# Residue changes in a minibinder against a host attachment protein

The target was the host attachment protein from Gammaproteobacteria.

Target sequence: MEKTWIVVADSTHARIFYACNRVQPLTPVTELSFPEARLRTQDIYSDRPGRVFESADESRSAMEPPDVRDQQQHAFAREICEKLDAGRNQQKFAALMLVAPPAFLGAMRHSMNSQLGKMVEKNVQKNLVMEEESRIREYLFN

Starting minibinder, 69 residues: SQEEIERKLFRLIYNHLKRMRPYAREKGLSREEMLRQVFDPIYTVWEGEVTREAFERVFREAERAFFSQ

In silico complex, binder last:
Amino acid sequence: MEKTWIVVADSTHARIFYACNRVQPLTPVTELSFPEARLRTQDIYSDRPGRVFESADESRSAMEPPDVRDQQQHAFAREICEKLDAGRNQQKFAALMLVAPPAFLGAMRHSMNSQLGKMVEKNVQKNLVMEEESRIREYLFN
Amino acid sequence: SQEEIERKLFRLIYNHLKRMRPYAREKGLSREEMLRQVFDPIYTVWEGEVTREAFERVFREAERAFFSQ
Repeated sequence: MEKTWIVVADSTHARIFYACNRVQPLTPVTELSFPEARLRTQDIYSDRPGRVFESADESRSAMEPPDVRDQQQHAFAREICEKLDAGRNQQKFAALMLVAPPAFLGAMRHSMNSQLGKMVEKNVQKNLVMEEESRIREYLFN
Repeated sequence: SQEEIERKLFRLIYNHLKRMRPYAREKGLSREEMLRQVFDPIYTVWEGEVTREAFERVFREAERAFFSQ
């Protein structure tokens, strides 16, 4: 089988593995996490939910609280794809497999350049981030 | 830093040795065969991030730590 990187992710955590066959335990490449200290404690803590909604009269797009989770999800998907593109430029893999919940899988696909997107051979629409490596391998190869 | 890079590499190798041991026992691999099957895939991922010499040094350290238990 081709040198393959496997991304197992959700909006908060990503585990990247390498495989060169279907039977050996997956080789860990790296793990990424949403930068929690930068976004959770500084930006969200000062928000007052009830008061943010009280002035929605200007327009449907004005005064709605920004969806911090969507912005974080998009930023994290971009960070993952930057790591993948670095690996592609260094010829570390020839194929990709993506495992993520549907919305986050879409976010990663939208963040990919065309060269990276062409390398995706499999998409699995599941959140397996917390699963043991052996379970992940079963989903991918069985 | 180089020291941080090598520390991360040590942990990756050590943890993968732990995963590979039951697989190696199931397949009847010798220790040398198991070690080669750990070494080669991880080096494929890490070449260019560290020199071959540095990778081999860190790998030997992880091997010694793993089997000295």

All structures and binding effects described here were computed, and only experiments could confirm them.

The first design carried p.Pro41Phe, in the binder's second helix, and was predicted to be very harmful compared with the start. Pro41 had rested against target Tyr18 and Thr27. With phenylalanine, the binder could not be placed reliably on the target, perhaps because the large ring needed more room than the site offered.

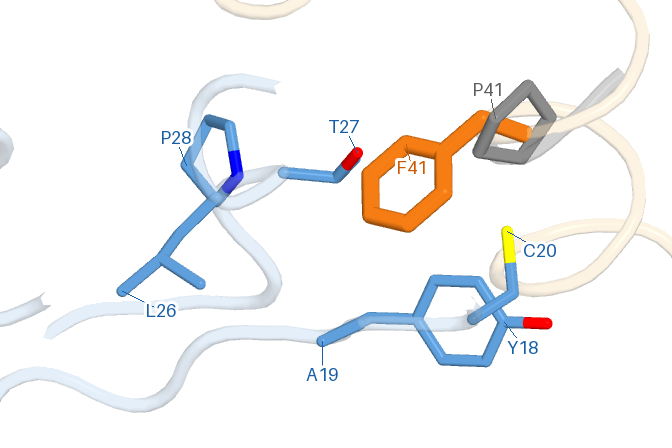
The p.Pro41Phe variant laid onto the earlier pose near target Tyr18 and Thr27, with the old side chain gray, the new one orange and target residues blue. Here and below, any dashes link polar atoms that lie close in one sampled model; some don't hold up in repeat predictions, and the text doesn't count them.

Tryptophan at the same position, p.Pro41Trp, was computed to be strongly unfavorable. Proline's contacts with target Tyr18 and Thr27 again gave way to an uncertain binding arrangement, consistent with a poor fit for bulky rings.

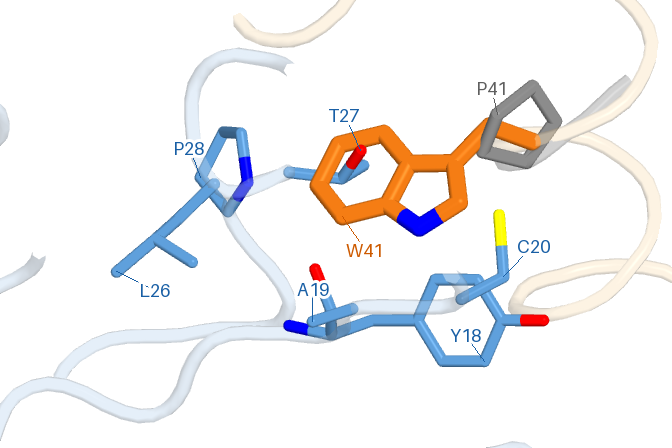
The p.Pro41Trp variant laid onto the earlier pose near target Tyr18 and Thr27.

In the binder's first helix, p.Met20Ala was predicted to be severely damaging. Met20 had lain against target Pro25, and the variant had no dependable pose. Alanine's methyl group was probably too short to preserve that nonpolar contact.

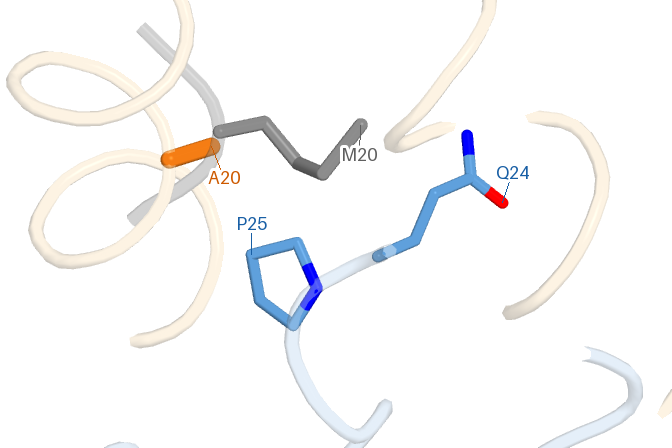
The p.Met20Ala change beside target Gln24 and Pro25.

The next design, p.Trp46Glu in the second helix, was computed to be unfavorable. Trp46 had only grazed target Val29 and Lys92, yet replacing it with a charged side chain left the binder's placement unclear. Such light contacts did not explain the loss; the tryptophan may have supported the binder's own fold.

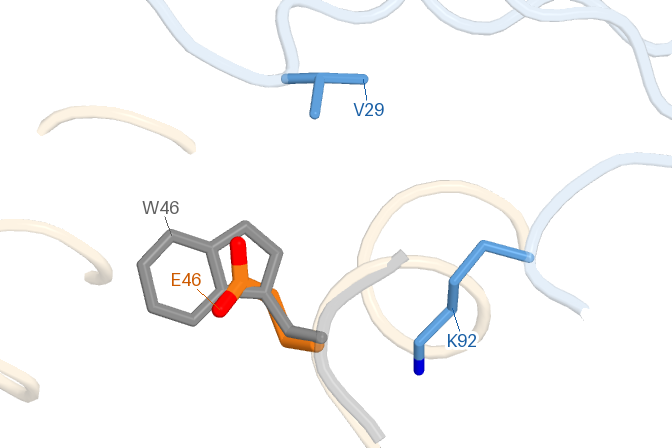
The p.Trp46Glu change near target Val29 and Lys92.

Back at binder position 20, p.Met20Ile was predicted to be harmful. Where methionine had met target Pro25, isoleucine gave no reliable arrangement to inspect. Both are hydrophobic, so shape or reach probably mattered: isoleucine is shorter and branches close to the backbone.

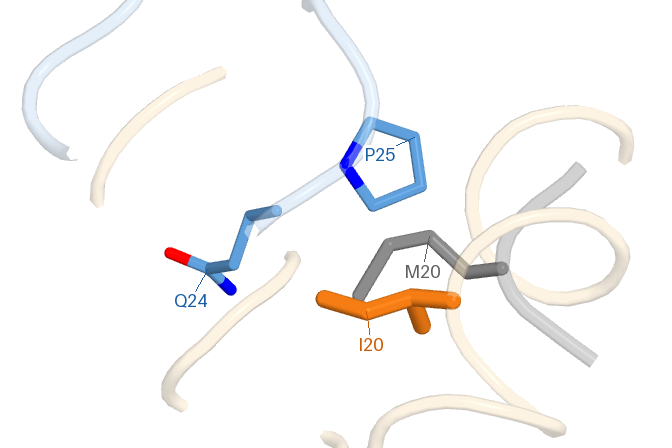
Target Gln24 and Pro25 alongside p.Met20Ile.

The change p.Pro41Tyr was predicted to be damaging, though less so than the other aromatic replacements. Once more, exchanging the proline beside target Tyr18 and Thr27 for a large ring left the pose unresolved. The starting sequence remained the running best.

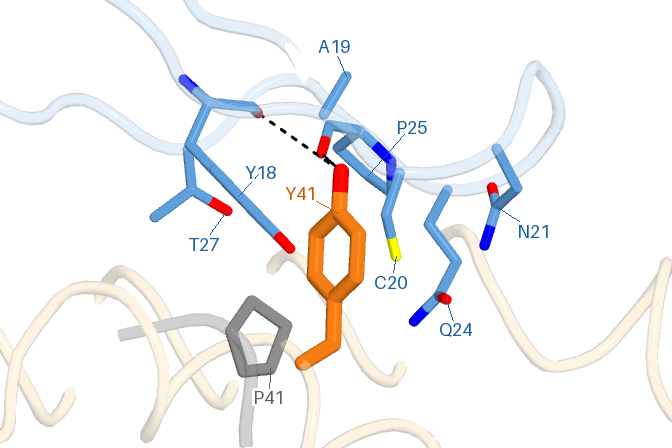
The p.Pro41Tyr change near target Tyr18, Gln24 and Thr27.

In the first helix, p.His16Gln was computed to be strongly favorable and became the running best. His16 had touched target Pro25, Thr27 and Pro28 and hydrogen-bonded to Thr27. Gln16 instead bonded to the backbone of target Leu26, while binder Gln37 gained a backbone hydrogen bond with target Gln24. The flexible amide may have matched this stretch of backbone better than histidine's rigid ring.

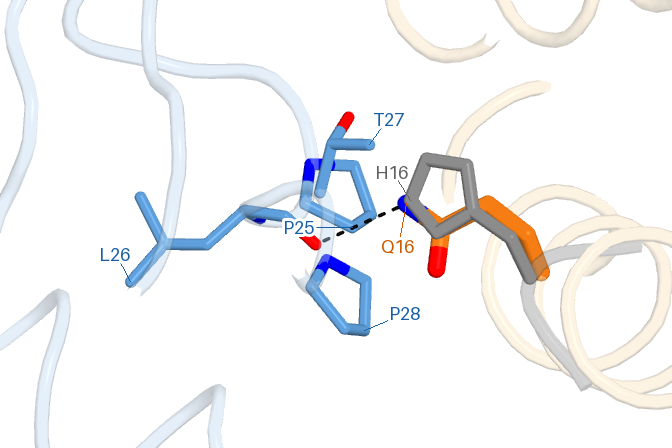
The p.His16Gln change along target Pro25, Leu26, Thr27 and Pro28.

Added to that design, p.Gln37His in the second helix was predicted to be harmless, with no real gain, and was not kept. The backbone hydrogen bond with target Gln24 survived the exchange, which may explain why so little changed.

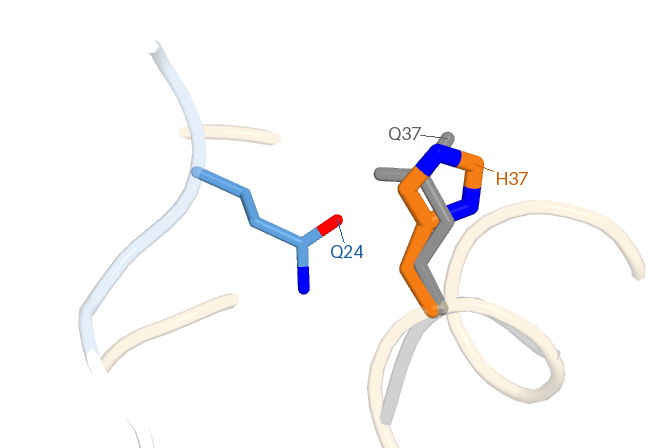
The p.Gln37His change by target Gln24, with the old binder laid onto the new pose.

The design with p.Pro41Thr was computed to be neutral, leaving the running best in place. Threonine only brushed target Tyr18, Cys20, Gln24 and Thr27, where proline had sat against Tyr18 and Thr27. Binder Gln16 gained a hydrogen bond to target Thr27 as binder Gln37 lost its bond with target Gln24, possibly an even trade.

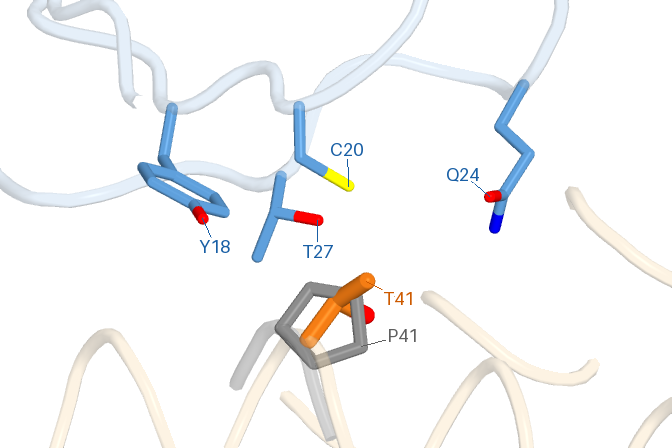
The p.Pro41Thr change among target Tyr18, Cys20, Gln24 and Thr27.

Serine there, p.Pro41Ser, was predicted to be helpful and joined Gln16 in the running best. In place of proline's contacts with target Tyr18 and Thr27, Ser41 hydrogen-bonded to target Gln24, whose bond with binder Gln37 disappeared. Threonine also has a hydroxyl and had brought no gain, so serine's smaller, unbranched shape may have mattered.

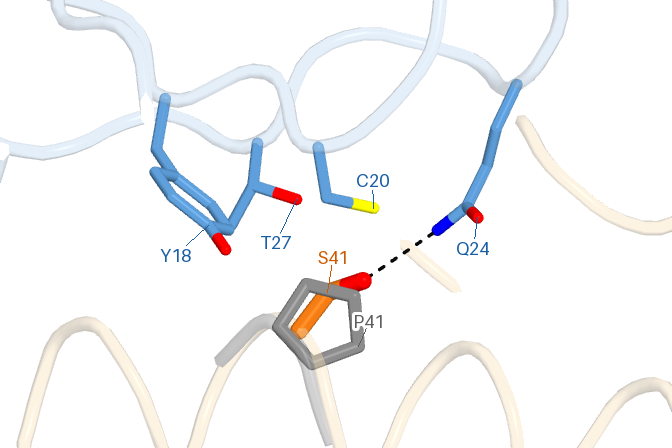
Target Tyr18, Cys20, Gln24 and Thr27 around p.Pro41Ser.

Next came p.Tyr23Ala in the first helix, which was computed to be unfavorable. Tyr23 had covered Val23, Gln24 and Pro25 in a target loop, whereas alanine scarcely reached Val23. Binder Thr44 and Val45 also lost their backbone hydrogen bonds with target Lys92. New contacts from binder Lys27, Gln37 and Val45 apparently could not make up for those losses.

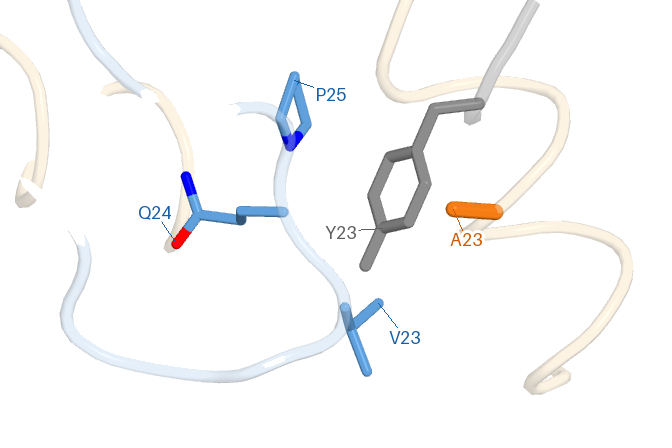
The p.Tyr23Ala change facing target Val23, Gln24 and Pro25.

Earlier in that helix, p.Leu12Gln was predicted to be tolerated without benefit and was not carried forward. Leucine had leaned on target Pro28; glutamine hydrogen-bonded to that residue's backbone, and binder Val45 gained contact with target Thr27. Nonpolar and polar contacts seemed about equally useful here.

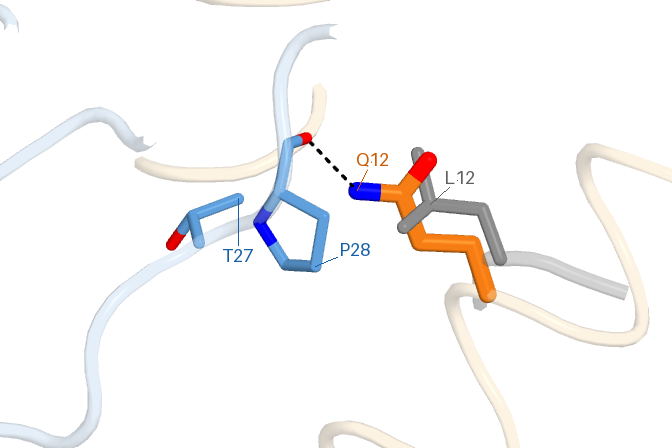
The p.Leu12Gln change beside target Thr27 and Pro28.

The change p.Met20Tyr was predicted to be advantageous and entered the running best. Methionine had lain against target Gln24 and Pro25. Tyrosine kept the Pro25 contact and hydrogen-bonded to Gln24, while binder Ser41 switched its bond from target Gln24 to Thr27. Binder Gln37 and Val45 also settled against target Gln24 and Thr27, respectively. Tyrosine plausibly supplied the reach that alanine and isoleucine lacked, with a ring suited to proline and a hydroxyl suited to an amide.

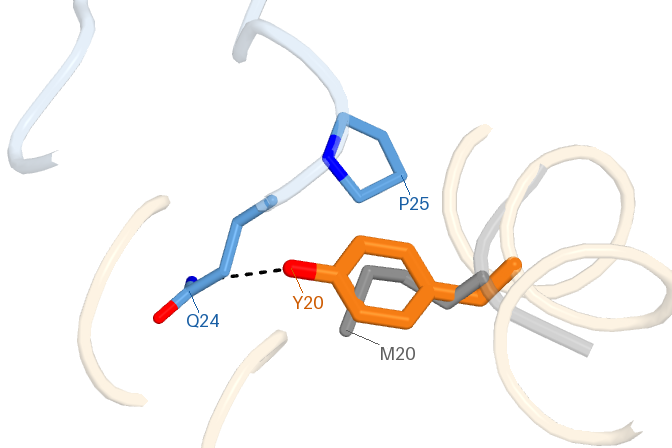
The p.Met20Tyr change next to target Gln24 and Pro25.

Revisiting binder position 16 with p.Gln16Leu gave a design computed to be unfavorable. Leucine touched target Thr27, but its nonpolar side chain could not replace glutamine's hydrogen bond to the target Leu26 backbone. Binder Ser41 and Val45 lost their interactions with target Thr27, and binder Arg19 lost contact with target Glu133. The glutamine may therefore have helped align both helices.

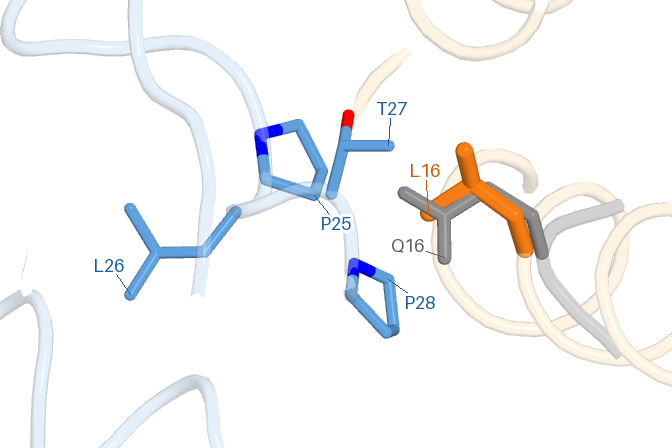
The p.Gln16Leu change near target Leu26 and Thr27.

In a binder loop, p.Glu47Ser was predicted to be harmless but no improvement, so Glu47 stayed. Serine retained the backbone hydrogen bond with target Lys92 and added a further bond to that residue. An extra hydrogen bond need not help, since polar groups give up interactions with water to form it.

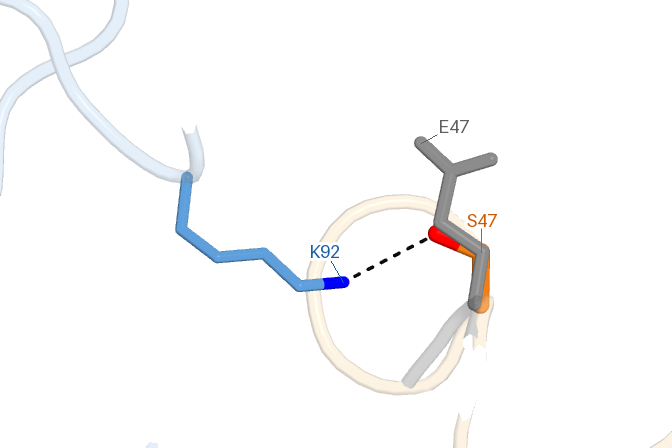
The p.Glu47Ser change beside target Lys92.

In the second helix, p.Val45Tyr was predicted to be highly damaging. Valine had nestled against target Tyr18, Thr27 and Val29, with a backbone hydrogen bond to Lys92. Tyrosine contacted target Trp5, Tyr18, Val29 and Lys92 and bonded to the Lys92 backbone. Although binder Gln37 and Ser41 gained interactions, binder Tyr20 lost its bond to target Gln24 and binder Arg19 left target Pro25. The larger ring probably made its contacts at the expense of the fit elsewhere.

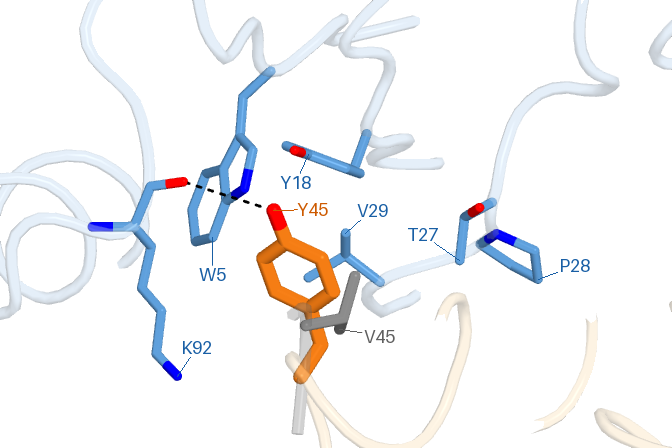
The p.Val45Tyr change among target Trp5, Tyr18, Val29 and Lys92.

The first-helix change p.Leu17Phe was computed to be neutral and was not retained. Neither side chain made a consistent contact with the target, in keeping with the unchanged outcome.

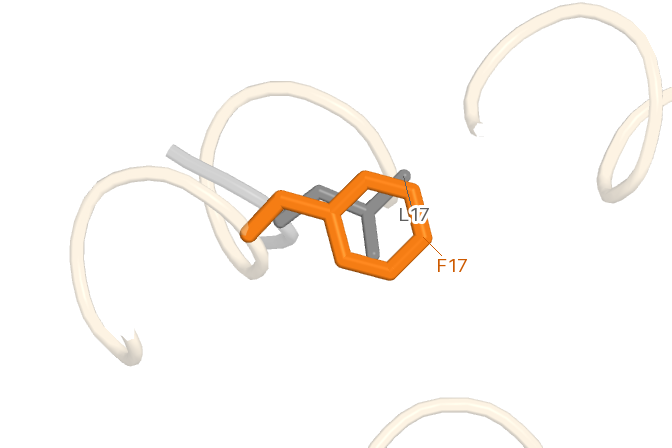
The p.Leu17Phe change, with no target residue close enough to draw.

The best design overall was p.His16Gln + p.Met20Tyr + p.Pro41Ser. Together, these changes were computed to be strongly favorable relative to the start, and the interface was predicted with confidence.

Final sequence: SQEEIERKLFRLIYNQLKRYRPYAREKGLSREEMLRQVFDSIYTVWEGEVTREAFERVFREAERAFFSQ

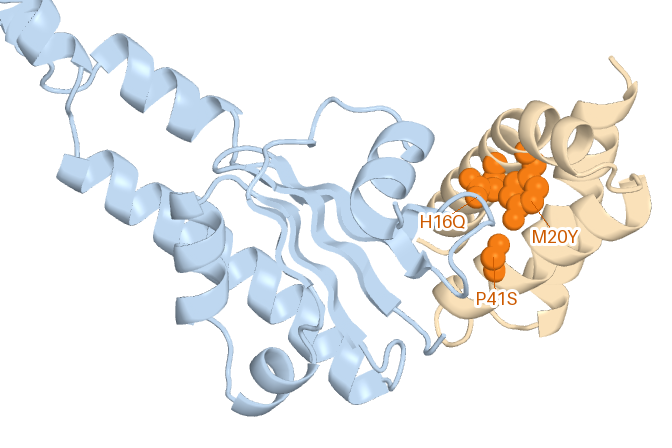
The final complex, with the target pale blue, the binder pale orange and side chains that differ from the start shown as orange spheres.

The predictions favored a binder that followed the target from Val23 to Val29 and also reached its Tyr18 and Lys92. On the binder's first helix, that meant glutamine at 16 to bond with the target Leu26 backbone, tyrosine at 20 to engage target Gln24 and Pro25, and a broad side chain such as tyrosine at 23 to cover the target loop. On the second helix, they favored a small, polar serine at 41 near target Thr27 and a compact valine at 45, with binder positions 44, 45 and 47 making backbone hydrogen bonds with target Lys92.

Binder positions 12, 17, 37 and 47 each tolerated the one alternative tried. The predictions argued against aromatic rings at 41, tyrosine at 45, alanine or isoleucine at 20, leucine at 16, alanine at 23, and trading binder Trp46 for glutamate.